Design review of a minibinder against heme oxygenase BphO

The starting design was a 74-residue minibinder that lay against the bacterial bacteriophytochrome heme oxygenase BphO through its second and fourth helices. Every structure and outcome here reflects a computer model's view of the interface, and none was measured in a laboratory.

Target sequence: MILKRLKEATGSRHAALESRLPLLNPDMSRARYLGFLRLFWGYYEPLEAQLRALPYWNCMGFDYAERRKTPRLLQDLRALGETPEAIQGFARCQHLPTLASPGQLLGCLYVIEGATLGGQIITRRLEVNLGLTPLTGAAFFDGYGAQTGDRWKAFCAMLRANAGESGPQDDMLASANQTFETLGQWLFPPYPTPKGGTP

Starting sequence: SELEELSSDISNAATGFRNLGRLIYLAYVAKMDGDYEKVAETKRYAIELLERMLAKGDIDEEEFELFKSLVENI

Folding the sequences together gives this model.
Amino acid sequence: MILKRLKEATGSRHAALESRLPLLNPDMSRARYLGFLRLFWGYYEPLEAQLRALPYWNCMGFDYAERRKTPRLLQDLRALGETPEAIQGFARCQHLPTLASPGQLLGCLYVIEGATLGGQIITRRLEVNLGLTPLTGAAFFDGYGAQTGDRWKAFCAMLRANAGESGPQDDMLASANQTFETLGQWLFPPYPTPKGGTP
Amino acid sequence: SELEELSSDISNAATGFRNLGRLIYLAYVAKMDGDYEKVAETKRYAIELLERMLAKGDIDEEEFELFKSLVENI
């Protein structure tokens, strides 16, 4: 039931974020695509540093190391011409989800792992529209490749085993929505403040 | 009704691909809930969407077979 609760609680934010992503737009340029990869790096790199520091992993029986997204993002940035020095200088998101409980961790991971389910569609469209392959700039979206279903199944099994009661589940729902909101705000900041306007 | 709306809205190619991704997500969630009737229903709507996209010319036959296979393997 927790997966049904997550789907229902996050549906509007999930749809809103996806409607704004130009990744499937045939008119998206390589330059704009590279810009999104820089933004994804700025979100995932500090997020995964935070995840690595968490004390919850041993009790969950879950190895995040094989689920890290930053190695693939790094591969893509390098393939598209970014230097290590430039990558080190990319802006980092300062408003990441709160990960202060196991429930909050699981809610965040629901969004991160759920995002992989559409990856084969995006990868194909990047090939058609931009001539990119996983080896030349689309490794992040290729993700788990043929293993996507199995990786999702294993994640959901772990999530259900660790979901707990209604209190921890409420944390999970709130964290999933916070992850959508913070990622959306990072990728698509609100209208620019008028010059000389409010603080 | 959400499934029907997702399957029928191909107002532009990018919308069709987003809706396909959403249907795939929903099928995976239903499968993990053990709602196999919902899985079958959601996959049927995804195939109908693909058929509409093919007929409109937003995908070719190679893409249709690729995406159909992705859906069938859920």
């Amino acid at each position: 039931m927790i997966l049904k609760r997550l789907k229902e609680a996050t549906g509007s934010r999930h749809a809103a974020l996806e409607s704004r992503l130009p990744l499937l737009n045939p008119d998206m340029s390589r330059a704009r695509y590279l810009g999104f990869l820089r933004l994804f790096w700025g979100y995932y790199e500090p997020l995964e540093a935070q995840l690595r520091a968490l004390p919850y992993w041993n009790c969950m029986g879950f190895d995040y190391a094989e689920r890290r997204k930053t190695p693939r993002l790094l591969q893509d940035l390098r393939a598209l011409g970014e230097t290590p020095e430039a990558i080190q200088g990319f802006a980092r998101c300062q408003h990441l989800p709160t990960l202060a409980s196991p429930g909050q961790l699981l809610g965040c991971l629901y969004v991160i792992e759920g995002a992989t389910l559409g990856g084969q569609i995006i990868t194909r469209r990047l090939e058609v529209n931009l001539g990119l392959t996983p080896l030349t700039g689309a490794a992040f979206f290729d993700g788990y490749g043929a293993q996507t279903g199995d990786r999702w199944k294993a994640f959901c099994a772990m999530l259900r085993a660790n979901a707990g009661e209604s209190g921890p589940q409420d944390d999970m729902l709130a964290s999933a929505n916070q992850t959508f909101e913070t990622l959306g705000q990072w990728l698509f900041p609100p209208y620019p403040t008028p010059k000389g306007g409010t603080p | 009704s959400e499934l029907e709306e997702l399957s029928s809205d191909i107002s532009n190619a990018a919308t069709g691909f987003r809706n396909l991704g959403r249907l795939i997500y929903l099928a995976y969630v239903a499968k993990m809930d053990g709602d196999y009737e919902k899985v079958a229903e959601t996959k049927r709507y995804a195939i109908e969407l693909l058929e509409r996209m093919l007929a409109k010319g937003d995908i070719d036959e190679e893409e249709f077979e690729l995406f159909k296979s992705l859906v069938e393997n859920i």

On binder helix 2, Phe17, Leu20 and Ile24 gathered around target Ile121, while Tyr25, Tyr28, Val29 and Met32 stretched toward target Leu3 and Trp152. Binder helix 4 faced target Gln120, Arg124 and Arg125. Each step changed the binder's parent sequence, the best design up to that point.

The first step put leucine in place of Ile24, glutamine in place of Glu62 and leucine in place of Phe67. Against the parent sequence, the variant lost heavily on predicted affinity and was dropped. Ile24 and Phe67 had both rested on target Ile121, whereas Glu62 only grazed target Arg124. Reshaping that hydrophobic cluster may have been costly, but the variant had no reliable pose to inspect.

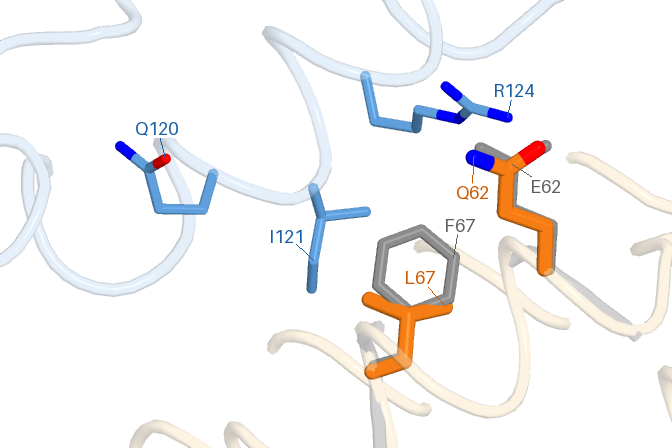
Leu67 and Gln62 in place of Phe67 and Glu62, overlaid on the parent pose near target Gln120, Ile121 and Arg124, with old side chains gray, new ones orange and target residues blue. The close-ups each come from a single predicted structure, whose polar contacts are dashed; the description keeps to bonds found in a majority of the models.

With histidine in place of Arg22 and tryptophan in place of both Leu26 and Asp33, predicted binding weakened sharply, and the parent stayed. Arg22 had hydrogen-bonded to target His14, Leu26 had leaned on target Lys7, and Asp33 had skirted the target's amino terminus. The bulky rings may have crowded the interface, though the model could not place this variant with confidence.

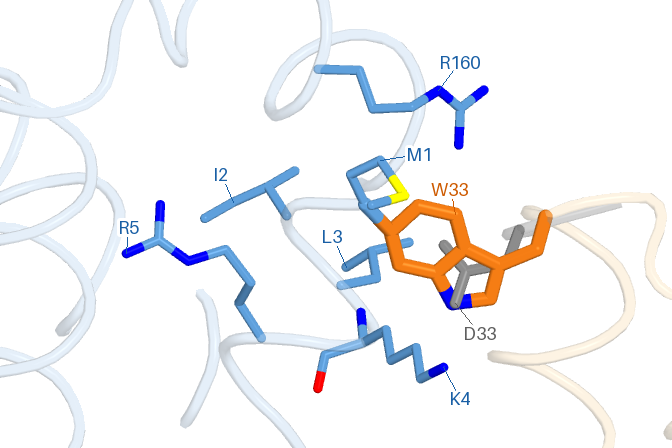
Trp33 in place of Asp33, with target Met1, Leu3, Lys4 and Arg160.

Next came phenylalanine in place of Tyr25, isoleucine in place of Val29 and glutamate in place of Leu66. The predicted advantage went to the variant, which became the parent sequence. Phe25 lacked the hydroxyl that had bonded to target Tyr110, and it lay against target His14 and Leu117. Ile29 made only light contact. Glu66 took over from binder Glu63 in a salt bridge with target Arg124. A more hydrophobic ring and a matched charge could each have helped, but their effects were not separated.

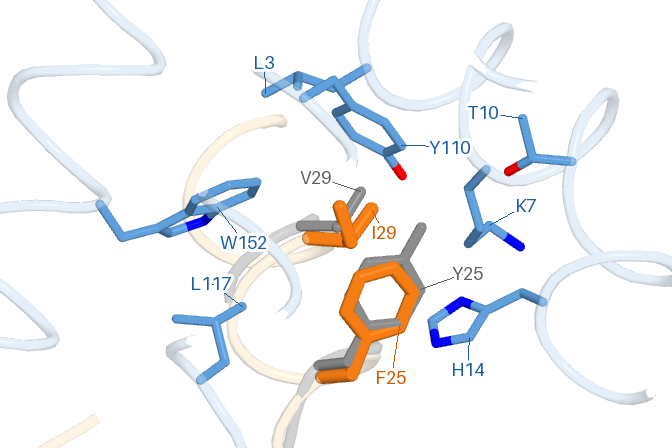
Phe25 and Ile29 in place of Tyr25 and Val29, with target Lys7, His14, Tyr110, Leu117 and Trp152.

The effect of tyrosine in place of Phe17, isoleucine in place of Arg22 and serine in place of Asp58 on predicted binding was strongly negative, so none was kept. Tyr17 retained the packing on target Leu24, Ile121 and Arg125 and added a hydrogen bond to that arginine. Position 22 had no lasting contact before or after, and position 58 lost only a faint one. The contacts did not explain the loss.

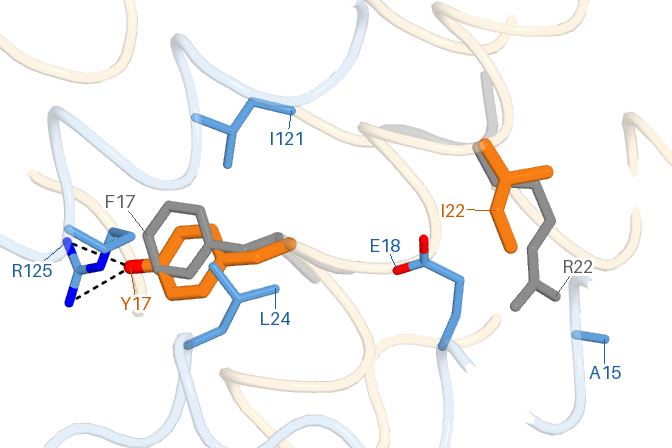
Tyr17 and Ile22 in place of Phe17 and Arg22, with target Glu18, Leu24, Ile121 and Arg125.

A variant with isoleucine in place of Ala14, valine in place of Arg18 and lysine in place of Asp33 fell far behind the parent on predicted affinity and was discarded. Its pose was uncertain. Asp33 had by then paired with target Arg160, so lysine may have turned attraction into repulsion. The beta-branched residues, less suited to helices, could also have unsettled helix 2 near target Glu18 and Leu24.

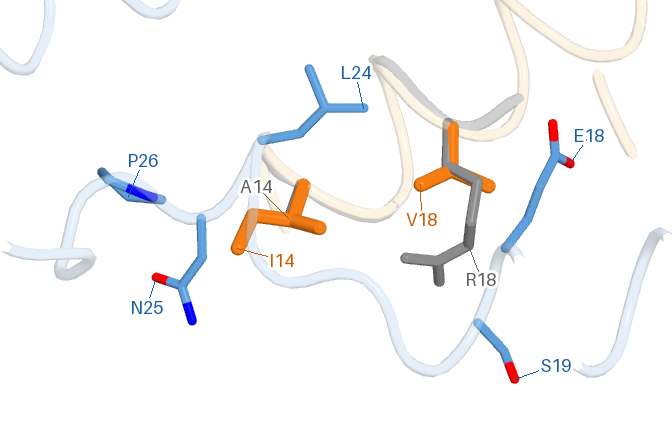
Ile14 and Val18 in place of Ala14 and Arg18, overlaid on the parent pose near target Glu18, Ser19, Leu24 and Asn25.

With tyrosine back in place of Phe25 and proline in place of Glu63, modelled binding deteriorated greatly, no dependable pose emerged, and the parent stood. Tyrosine had fitted in the starting design, which made proline the likelier cause. It removed the charge that paired with target Arg125 and, lacking a backbone amide hydrogen, may have disrupted helix 4.

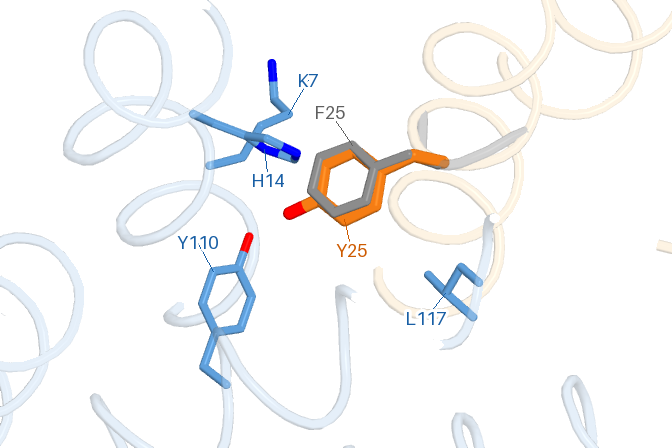
Tyr25 in place of Phe25, overlaid on the parent pose near target Lys7, His14, Tyr110 and Leu117.

When alanine in place of Phe17 and threonine in place of Ile29 were compared with the parent sequence, the parent held a large predicted advantage. Ala17 still reached target Leu24 but no longer Ile121 or Arg125, while Thr29 settled against target Lys7. Losing the ring's hydrophobic cover was a plausible cost, although the threonine may have shared the blame.

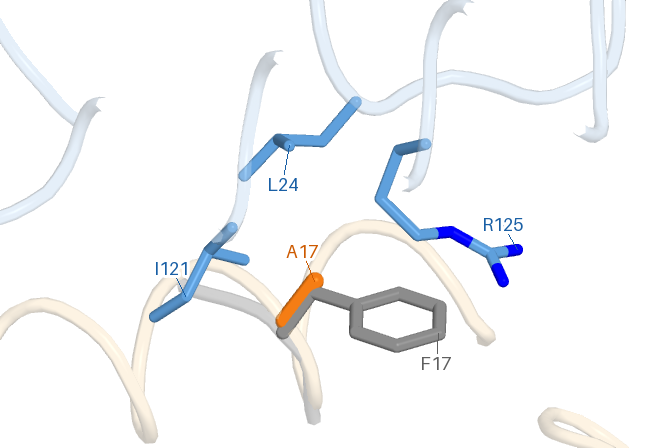
Ala17 in place of Phe17, with target Leu24, Ile121 and Arg125.

Phenylalanine in place of Ala14, histidine in place of Phe25 and aspartate in place of Glu66 had a large negative effect on computed binding and were set aside. No trustworthy pose was found. Histidine may have been too polar beside target Leu117, or phenylalanine too large where Ala14 had brushed target Leu24 and Asn25. Aspartate kept the charge that had faced target Arg124.

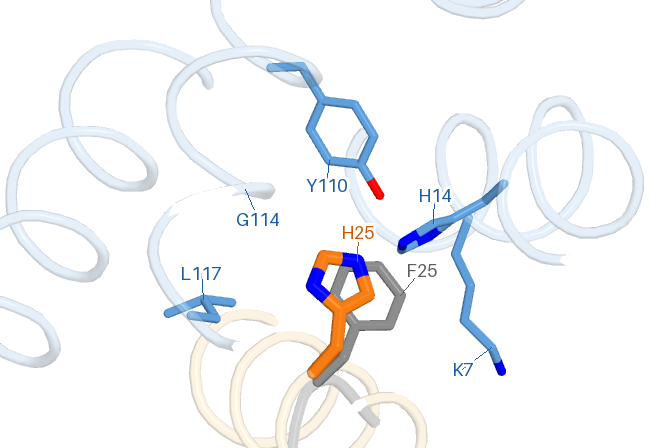
His25 in place of Phe25, with target His14, Tyr110 and Leu117.

The variant with glutamate in place of Met32 won on predicted affinity and became the parent sequence. Like methionine, Glu32 packed against target Leu3, Lys153 and Cys156 and made a backbone hydrogen bond to target Arg160. It also formed a salt bridge with that arginine, displacing binder Asp33, and left target Trp152 to binder Ile29. This lone substitution suggested that the site suited a side chain long enough to pack and tipped with negative charge.

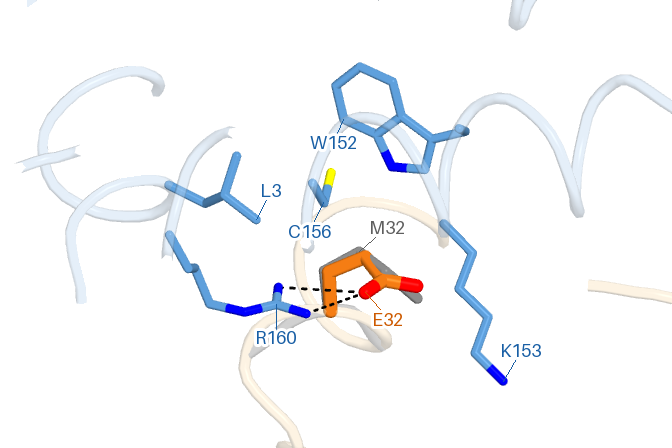
Glu32 in place of Met32, with target Leu3, Lys153, Cys156 and Arg160.

With tyrosine in place of Glu62 and methionine in place of Glu63, predicted binding dropped steeply, and the parent was retained. The binder shifted, carrying these residues from target Arg124 and Arg125 to the region around target Leu117 and Trp152, where helix 2 had sat. Exchanging both acids for hydrophobic groups may have encouraged this competing arrangement.

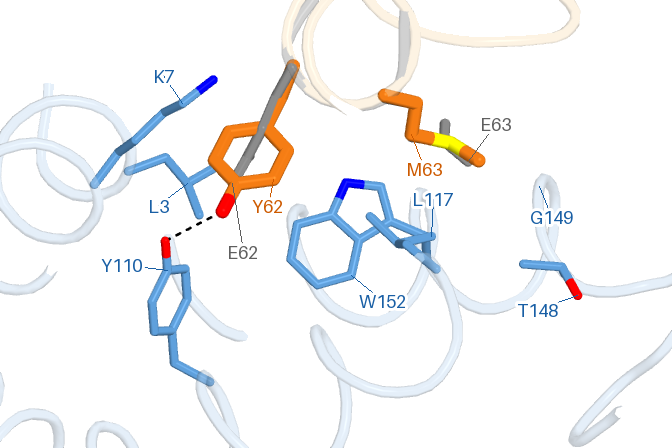
Tyr62 and Met63 in place of Glu62 and Glu63, with the parent overlaid on the variant's pose near target Tyr110, Leu117 and Trp152.

Phenylalanine in place of Asp33 with aspartate in place of Glu66, set against the parent sequence, gave a predicted tie and was not adopted. Phe33 gained packing on target Leu3 and Lys4, and Asp66 preserved the bridge to target Arg124, but binder Glu32 lost its backbone hydrogen bond. Gains and losses may have cancelled. The tie also made Asp66 an unlikely cause of the earlier failure that included it.

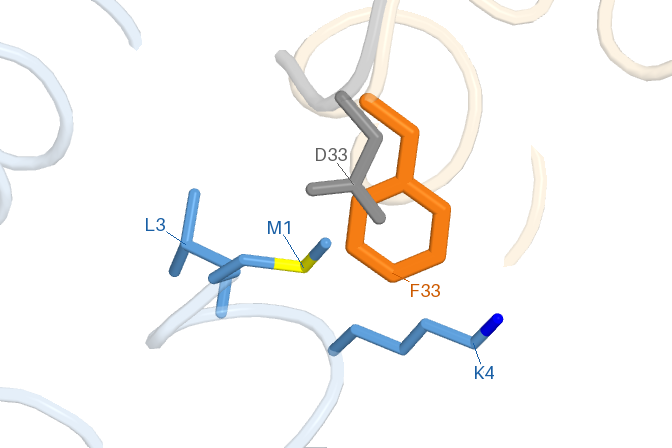
Phe33 in place of Asp33, with target Met1, Leu3 and Lys4.

The effect of glycine in place of Ala14, histidine in place of Tyr28 and lysine in place of Leu70 on expected binding was negative, and the parent remained. The smaller His28 kept target Leu117 and Trp152 but lost Gly149, and Lys70 still met target Gln120. Poorer filling, a more flexible helix at Gly14, or positive charge near the target's arginines could each have contributed.

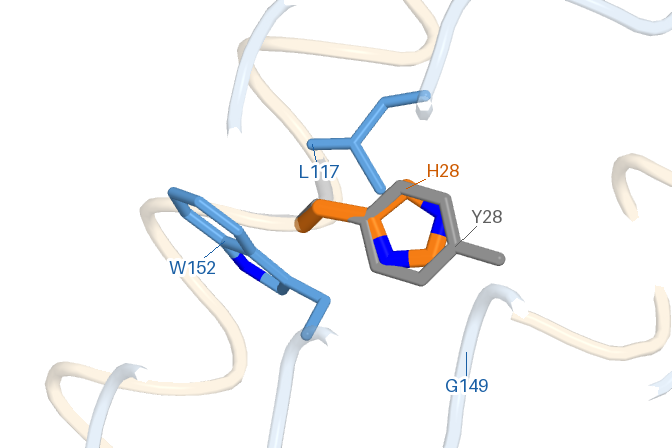
His28 in place of Tyr28, with target Leu117, Gly149 and Trp152.

The variant with tryptophan in place of Glu66 tied with the parent on predicted affinity and was not kept. The salt bridge to target Arg124 disappeared, while the ring lay across that arginine and target Gln120. Broader packing apparently compensated, so this position did not require a charge.

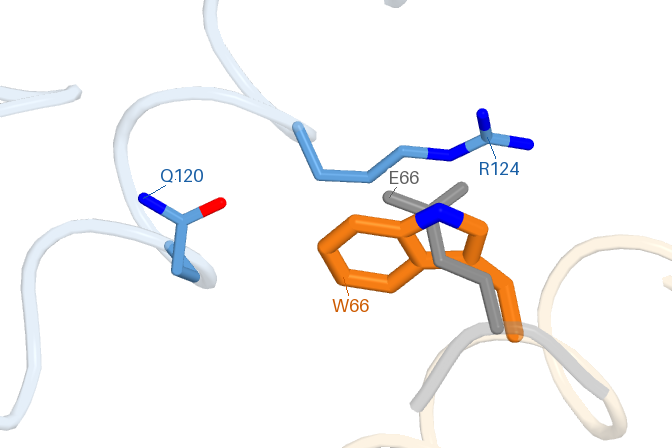
Trp66 in place of Glu66, with target Gln120 and Arg124.

With phenylalanine in place of Leu20 and tyrosine in place of Glu63, predicted binding held steady, leaving the parent unchanged. Phe20 stayed on target Ile121, but binder Ile24 lost its contact there. Tyr63 traded the bridge to target Arg125 for packing on target Arg124. The larger rings seemed to redistribute contact without improving it.

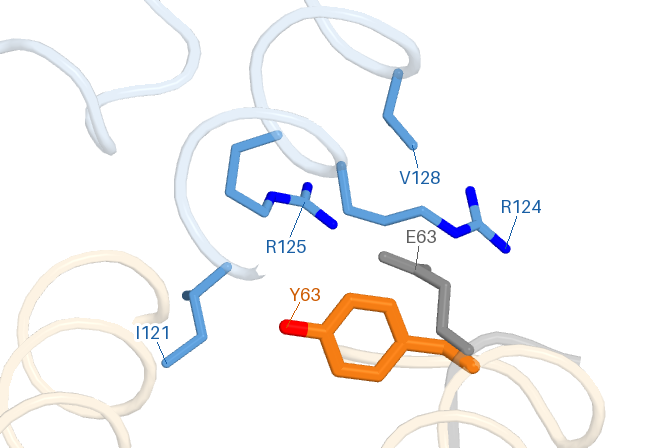
Tyr63 in place of Glu63, with target Arg124, Arg125 and Val128.

Phenylalanine in place of Tyr28, glutamate in place of Asp58 and glutamine in place of Glu63 left the predicted advantage with the parent sequence. Phe28 kept the tyrosine's packing partners, and loop residue Glu58 made no persistent contact. Gln63 lost the bridge to target Arg125 and, unlike Tyr63, offered little packing in return. That may have explained the decline, though the missing hydroxyl at position 28 could also have mattered.

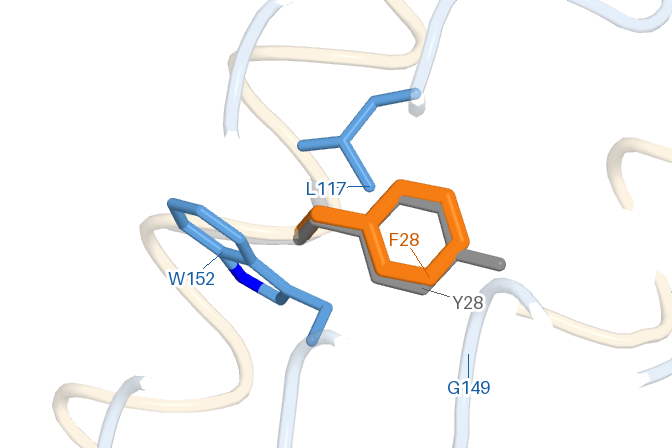
Phe28 in place of Tyr28, with target Leu117, Gly149 and Trp152.

Isoleucine in place of Gly21 and glutamate in place of Arg22 had a positive effect on predicted binding, and the variant became the parent sequence. Glycine had scarcely reached target Ile121, whereas Ile21 nestled against target Gly118, Ile121 and Ile122, probably filling a hydrophobic gap. Glu22 only grazed target Lys7 and His14, while binder Glu2 gained a salt bridge to that lysine. The contacts pointed toward the isoleucine, but neither substitution was tested alone.

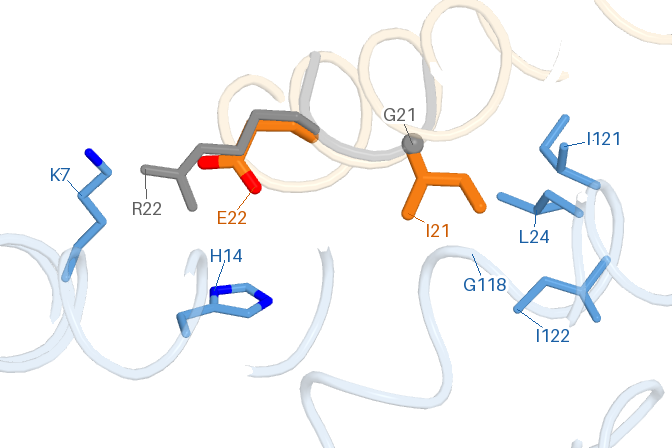
Ile21 and Glu22 in place of Gly21 and Arg22, with target Lys7, His14, Gly118, Ile121 and Ile122.

The variant with alanine in place of Arg18 drew level with the parent on predicted affinity and was not adopted. Packing on target Glu18 and Ser19 largely vanished, and binder Glu22 came close to the like-charged target Glu18. The arginine's contacts therefore appeared to contribute little.

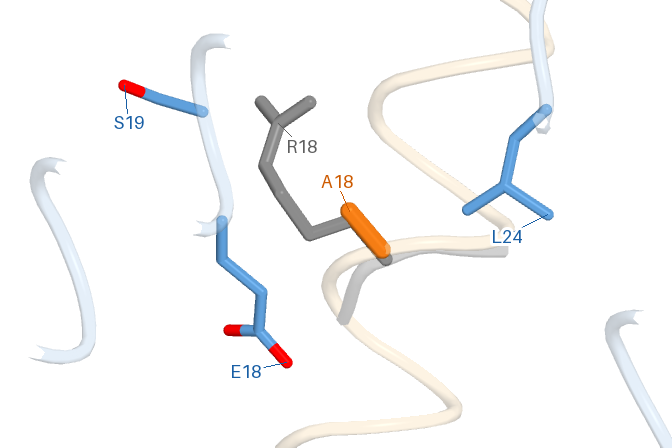
Ala18 in place of Arg18, with target Glu18, Ser19 and Leu24.

The best design carried Ile21, Glu22, Phe25, Ile29, Glu32 and Glu66. It was predicted to bind far better than the starting design, with a confidently modelled interface.

Final sequence: SELEELSSDISNAATGFRNLIELIFLAYIAKEDGDYEKVAETKRYAIELLERMLAKGDIDEEEFEEFKSLVENI

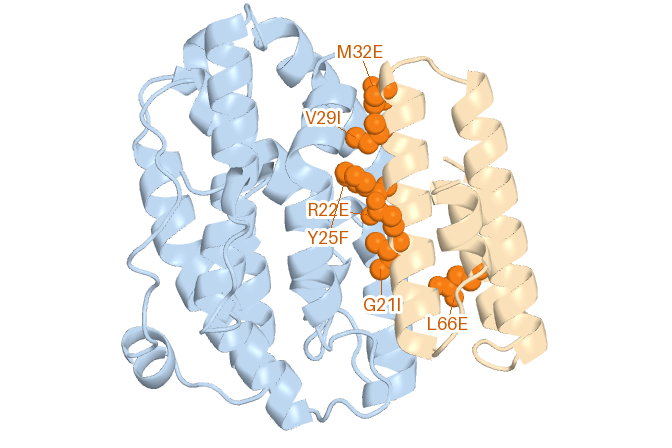
The final complex, with the target pale blue, the binder pale orange and side chains that differ from the start as orange spheres.

The predictions favored a hydrophobic stripe along binder helix 2. Phe17 covered target Leu24, and Leu20, Ile21 and Ile24 joined Phe67 of helix 4 around target Ile121. Phe25, Tyr28 and Ile29 continued the stripe over target Leu117 and Trp152. At the basic edges, the predictions favored glutamate at binder position 32 for target Arg160, the only gain traced to a single substitution. Positions 63 and 66, facing target Arg124 and Arg125, suited acids but also tolerated a large aromatic ring when changed one at a time.

The predictions argued against altering Phe17 or Tyr28, and against bulk at position 14, histidine at 25, lysine at 33, proline in helix 4 or hydrophobic residues at both 62 and 63. Each of those warnings came from combined substitutions and remained tentative.